# Tuning a nanobody against a dioxygenase ferredoxin subunit

The target is a probable ferredoxin subunit of 3-phenylpropionate dioxygenase. Its site combines strands, which present a tryptophan and a proline, with loops rich in aspartate and glutamate.

Target sequence: MSETWTFVCADGELLPSEMKTVWDEVTATPIVVFNFDGHFYALEDRCSHEDYELSPGTFDGATGSIECVLHGARFDVRDGRALCAPAYGPVTKFPVKFQHGGVWTRDDRG

Starting nanobody: QVQLQESGGGLVQAGGSLRLSCAASGSISRISGMGWYRQAPGKQREFVAISWGGNLFYAGSVKGRFTISRDNAKNTVYLQMNSLEPEDTAVYYCNVRIRGVEYWGQGTQVTVSA

Numbering runs sequentially along each chain, without an antibody scheme. All structures and outcomes here come from computation, not experiment.

At the start, the nanobody's Phe47, Ile50, Trp52 and Phe57 gather around target Trp23. Its Arg30 lies against target Tyr52, and its Arg99 pairs with target Glu50. Each mutant is compared with the working design, the best so far, and all mutations are in the nanobody.

1. What happens to binding if we go with Ser32Phe/Gly53Ala/Phe57Ser/Arg97Glu? It is predicted to get much weaker, and no reliable complex emerges. Ser57 gives up the ring that covers target Thr21, Val22 and Trp23, while Glu97 brings negative charge to an acidic site. Either could hurt, but the four changes cannot be separated.

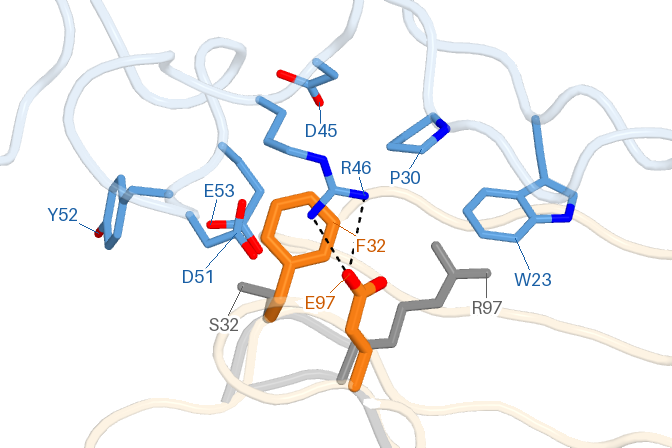
Ser32Phe and Arg97Glu with target Trp23, Arg46 and Glu53, with old side chains gray, new ones orange and target residues blue. In every panel, a dashed line is a polar contact in that particular model; the discussion ignores those that don't recur across predictions.

2. Suppose someone swaps in Asn55Ser. Is that an upgrade? No, the prediction is more of a wash. Asn55, in CDR2, only grazes target Thr21 and Ser55, and serine makes no lasting contact, so little seems to be at stake in this pose. Asparagine stays.

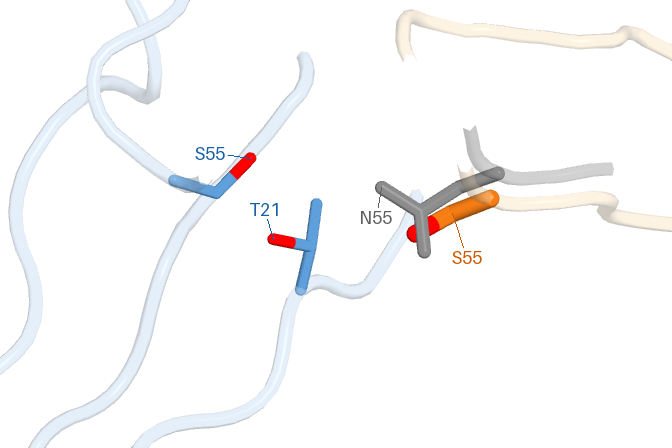
Asn55Ser with target Thr21 and Ser55.

3. Judge the Phe57Ile mutant: does binding drop? Yes, predicted binding drops steeply, leaving no trustworthy pose. Isoleucine is hydrophobic too, but its short, branched shape probably cannot replace the flat ring that CDR2 lays across target residues 21 to 23.

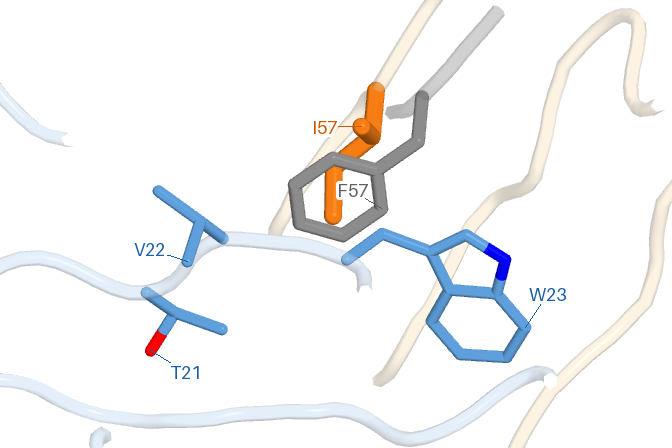
Phe57Ile with target Thr21, Val22 and Trp23.

4. Can Arg30Thr/Ser32Arg/Phe57Tyr/Arg97Gly be regarded as beneficial? No, it is predicted to be highly detrimental, and its placement is uncertain. It removes the arginine resting on target Tyr52 and the one hydrogen bonding to the backbone of target Ala28, and it alters the ring at 57. No single mutation can be blamed.

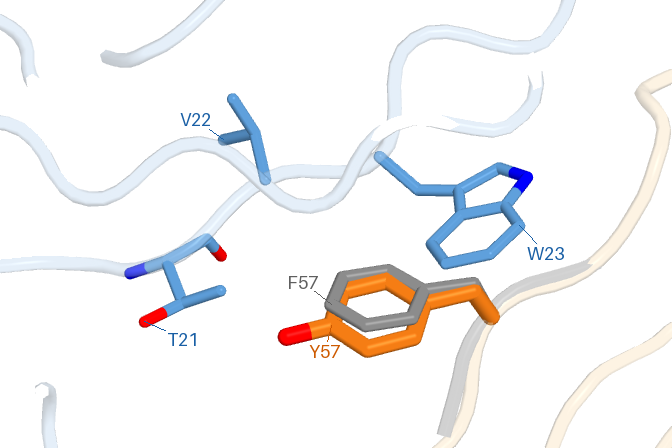
Phe57Tyr, laid onto the earlier design's pose, with target Thr21, Val22 and Trp23.

5. Does Ser32Arg/Gly33Phe/Gly54Arg/Ile98Arg improve complementarity? Yes, modelled binding improves. In CDR1, Ser32 hardly reached the target, whereas Arg32 lies against its Tyr52 and forms a salt bridge with its Glu53. The other three positions had no stable contacts. Now Phe33 meets target Trp23, Arg54 touches Pro56 and makes a backbone hydrogen bond to Glu53, and Arg98 brushes Asp51.

Nearby, nanobody Trp52 trades target Trp23 for closer contact with Asp45 and Arg46, and nanobody Arg30 leaves target Tyr52 for Glu50 and Leu70. Positive charge plausibly suits these acidic loops, though the credit is shared. All four mutations enter the working design.

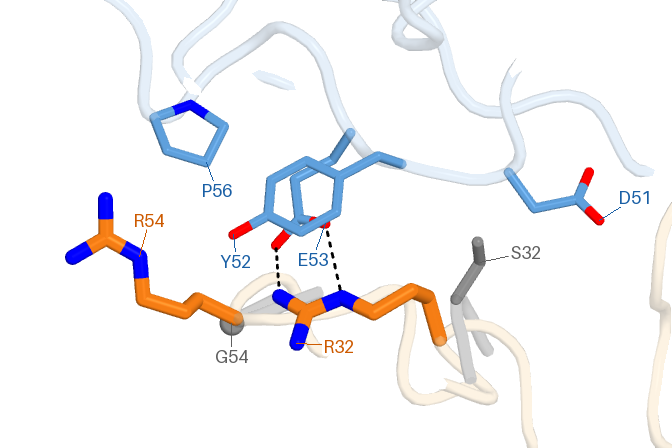
Ser32Arg and Gly54Arg with target Asp51, Tyr52, Glu53 and Pro56.

6. What happens with Arg30Thr/Arg32Tyr/Asn55Lys/Arg98Lys? Predicted binding gets far weaker, without a credible pose. The arginines bridging to target Glu50 and Glu53 both go. So does Asn55, which in the working design now hydrogen bonds to target Asp45 and Ser55. The lysines apparently cannot compensate.

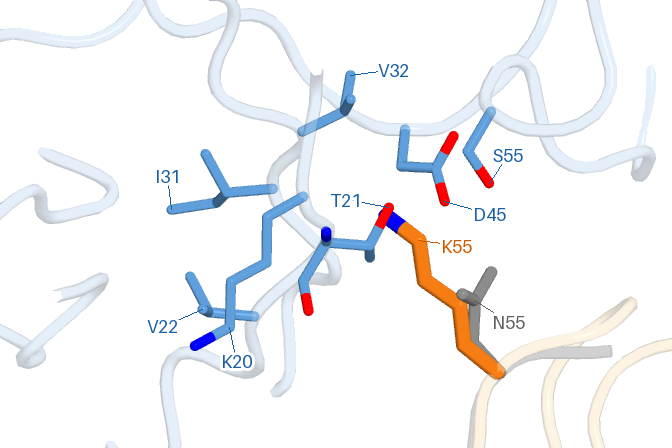
Asn55Lys, laid onto the earlier design's pose, with target Thr21, Asp45 and Ser55.

7. Would swapping in Gly53Phe/Asn55Asp be an upgrade? No, it is a major predicted downgrade, with no dependable binding mode. Asp55 could repel target Asp45, to which asparagine hydrogen bonds. Phenylalanine may also crowd the spot where glycine skims target Glu53.

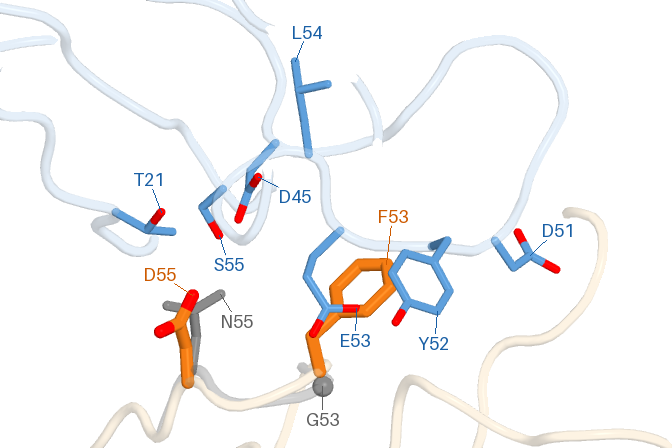
Asn55Asp and Gly53Phe, laid onto the earlier design's pose, with target Asp45, Glu53 and Ser55.

8. Take Arg30Tyr/Arg32Ser/Phe33Gly/Arg98Asp: does binding drop? Yes, it drops in the model. Tyr30 settles against target Tyr52 and hydrogen bonds to Glu53, but both CDR1 salt bridges disappear. Gly33 loses target Trp23, and Asp98 finds no steady partner. The tyrosine's new contacts seem too little to repay these losses.

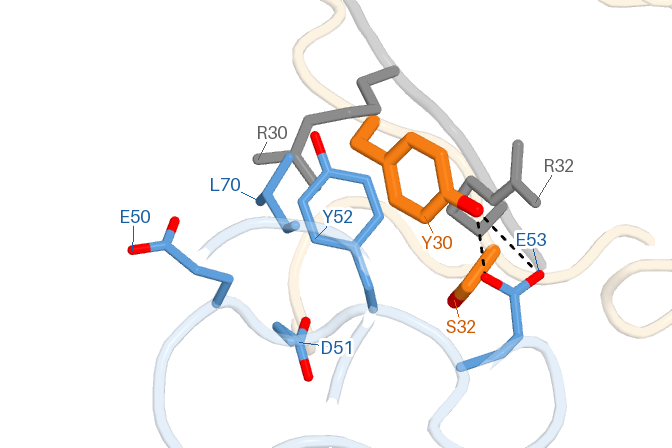
Arg30Tyr and Arg32Ser with target Glu50, Tyr52, Glu53 and Leu70.

9. Can Arg97Tyr be considered beneficial? No, it is computed to be strongly detrimental, and the complex is no longer placed reliably. Arg97, in CDR3, hydrogen bonds to the backbone of target Ala28. In this setting, a rigid, neutral ring may be unable to stand in for that flexible, charged donor.

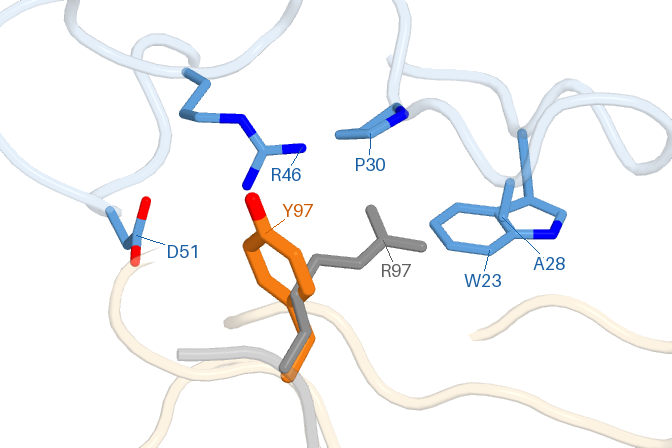
Arg97Tyr with target Ala28, Pro30 and Arg46.

10. Does Gly53Thr/Phe57Ile make a better fit? No, predicted binding worsens greatly, with no convincing pose. Ile57 again removes the ring from the target strand around Trp23. That was damaging alone, so we learn little about threonine beside target Glu53.

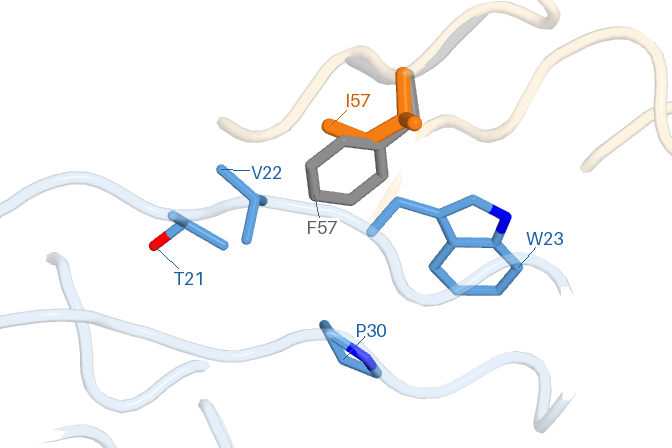
Phe57Ile, laid onto the earlier design's pose, with target Thr21, Val22, Trp23 and Pro30.

11. What if we go with Arg30Lys/Gly53Leu/Phe57Tyr/Arg97His? Binding is expected to weaken sharply, and the pose is unresolved. Lys30 keeps the charge that pairs with target Glu50, but Leu53 adds bulk, Tyr57 changes a packing ring, and His97 may not reach target Ala28. The cause remains open.

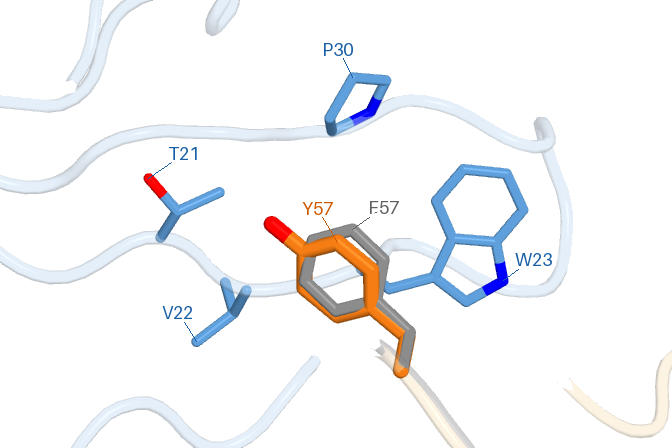
Phe57Tyr, laid onto the earlier design's pose, with target Thr21, Val22, Trp23 and Pro30.

12. Suppose someone swaps in only Phe57Tyr. Is that an upgrade? No, it is a large predicted downgrade, with no reliable placement. Phe57 sits against target Thr21, Val22, Trp23 and Pro30, and tyrosine adds just a hydroxyl. This largely nonpolar patch may offer that group neither room nor a partner.

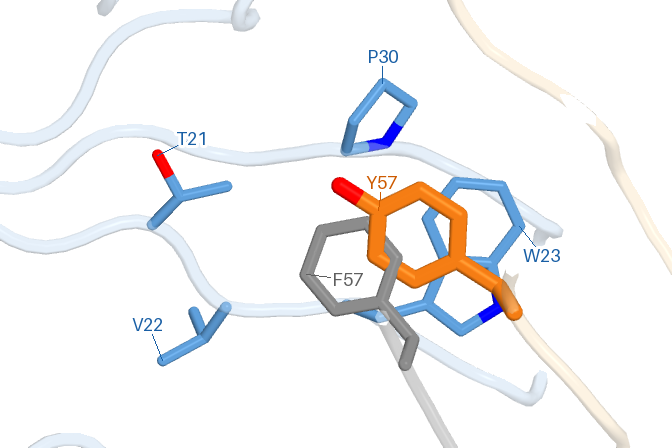
Phe57Tyr with target Thr21, Val22, Trp23 and Pro30.

13. Judge Arg30Tyr/Arg32Ser/Asn55Ser/Arg98Asp: does binding drop? Yes, the prediction falls a long way, and no firm pose remains. Three of these mutations appeared in mutant 8, which lost both CDR1 salt bridges. This version keeps Phe33 but replaces Asn55. Serine was harmless there earlier, but the asparagine has since gained hydrogen bonds, so it may now matter more.

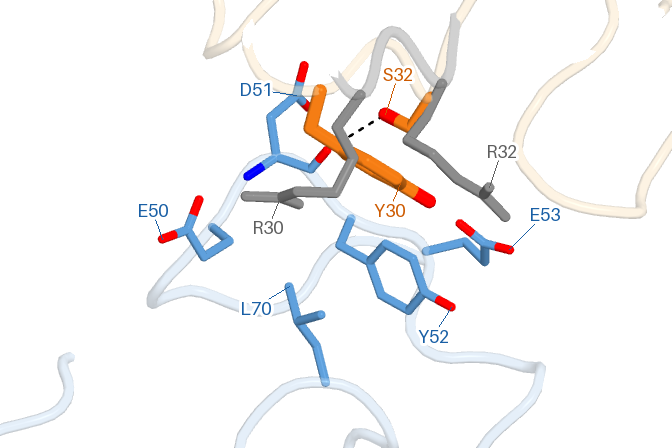
Arg30Tyr and Arg32Ser with target Glu50, Tyr52, Glu53 and Leu70.

14. Can Arg99Phe be regarded as beneficial? Yes, it is predicted to help. In the working design, this CDR3 arginine no longer pairs with target Glu50 and offers only a backbone hydrogen bond to Asp51. Phenylalanine keeps that bond and also presses against Asp51. Even beside an acid, added packing can apparently be worth more than an unpaired positive charge. Phe99 is carried forward.

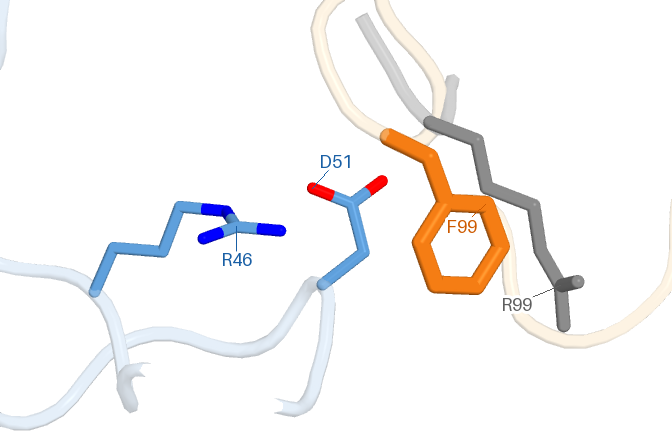
Arg99Phe with target Arg46 and Asp51.

15. Does Phe33Gln/Phe57Pro improve complementarity? No, modelled binding becomes much worse. Gln33 exchanges packing on target Trp23 for a hydrogen bond to Arg46. Pro57 still touches Trp23 but lets go of Thr21, Val22 and Pro30. Nanobody Trp52 also loses its hydrogen bonds to target Asp45. Removing both rings seems to unsettle the interface's core.

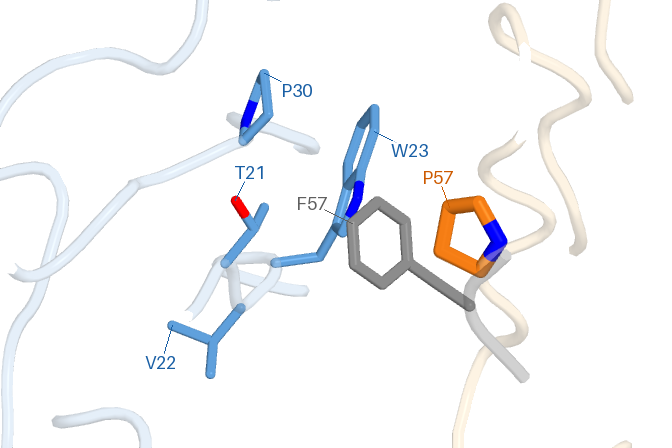
Phe57Pro with target Thr21, Val22, Trp23 and Pro30.

16. What happens if we go with Arg97Tyr now that Phe99 is present? Predicted binding again gets far weaker, with no believable pose. The arginine that bonds to target Ala28 is gone, and the nearby phenylalanine evidently does not rescue the substitution.

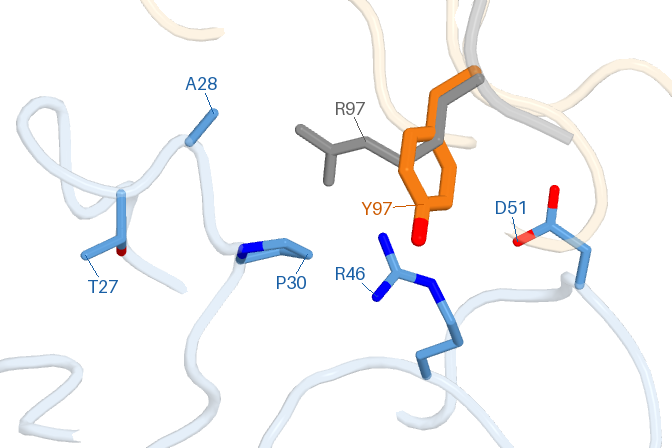
Arg97Tyr with target Thr27, Ala28, Pro30 and Arg46.

17. Would Arg32His/Phe99Met be an upgrade? No, it is a steep downgrade in the model. His32 still rests on target Tyr52 but lacks the salt bridge to Glu53. Met99 retains the backbone bond to target Asp51 without the packing. The losses spread, as nanobody Arg30 releases target Glu50, and nanobody Trp52 and Asn55 lose hydrogen bonds to target Asp45.

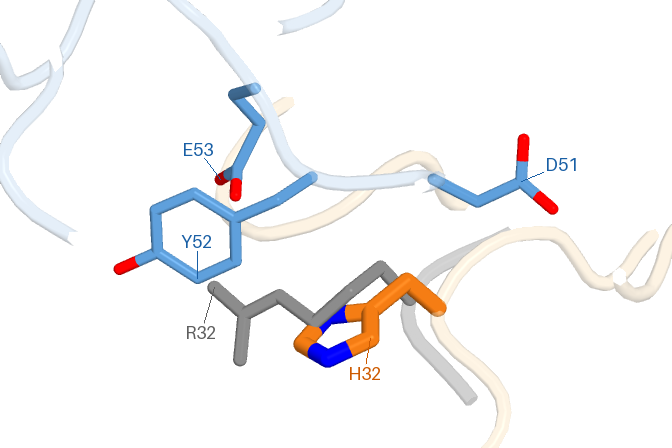
Arg32His with target Asp51, Tyr52 and Glu53.

18. Judge Arg97Tyr/Glu102Asn: does binding drop? No, predicted binding climbs, and the pose shifts. Tyr97 packs against target Thr29, Pro30 and Glu44, and hydrogen bonds to Glu44. Where Glu102 had no stable contact, Asn102 hydrogen bonds to the backbone of target Thr27 and Ala28. Nanobody Phe33 moves from target Trp23 to Pro30 and Glu53, while framework Tyr37 gains a hydrogen bond to Trp23.

Tyr97 alone was harmful on this same background, so Asn102 makes the difference. It may take over the anchoring at Ala28 while removing an unhelpful negative charge, although it is never tested alone. Both mutations are kept.

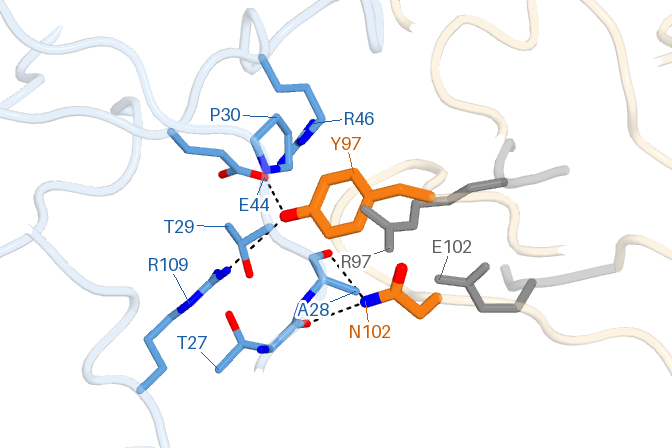
Arg97Tyr and Glu102Asn with target Thr27, Ala28, Thr29, Pro30 and Glu44.

The best design overall is mutant 18, which carries Ser32Arg/Gly33Phe/Gly54Arg/Arg97Tyr/Ile98Arg/Arg99Phe/Glu102Asn. Its interface is modelled with confidence, and its predicted binding is far better than the starting nanobody's.

Final sequence: QVQLQESGGGLVQAGGSLRLSCAASGSISRIRFMGWYRQAPGKQREFVAISWGRNLFYAGSVKGRFTISRDNAKNTVYLQMNSLEPEDTAVYYCNVYRFGVNYWGQGTQVTVSA

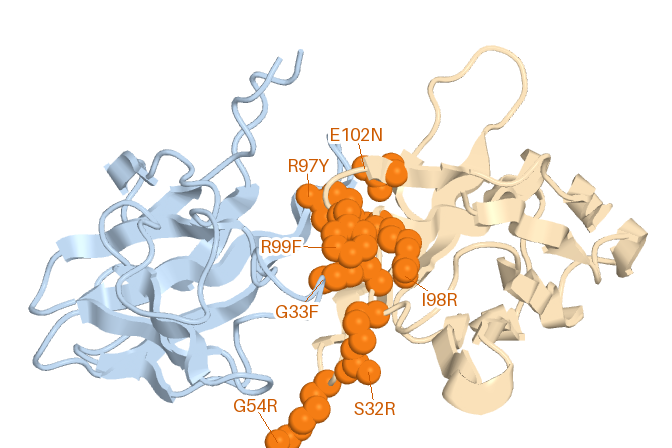
The whole final complex, with the target pale blue, the nanobody pale orange and side chains that differ from the start as orange spheres.

So what does this target want? The predictions favor a largely aromatic core around its Trp23 and Pro30, supplied by nanobody Phe33, Phe47, Ile50, Trp52 and Phe57, with framework Tyr37 and Trp104 reaching target Ala28. Position 57 looks especially strict, since even tyrosine fares poorly. Beside this core, they favor arginines at 30 and 32 to pair with target Glu50 and Glu53, and a neutral hydrogen bonder, Asn55, near target Thr21. In CDR3, they favor phenylalanine at 99 against target Asp51, and tyrosine at 97 together with asparagine at 102.

The predictions argue against replacing Phe57, stripping the CDR1 salt bridges, or introducing Tyr97 by itself. Adding acidic residues or enlarging Gly53 also looks risky, though those changes appear only in combination with others.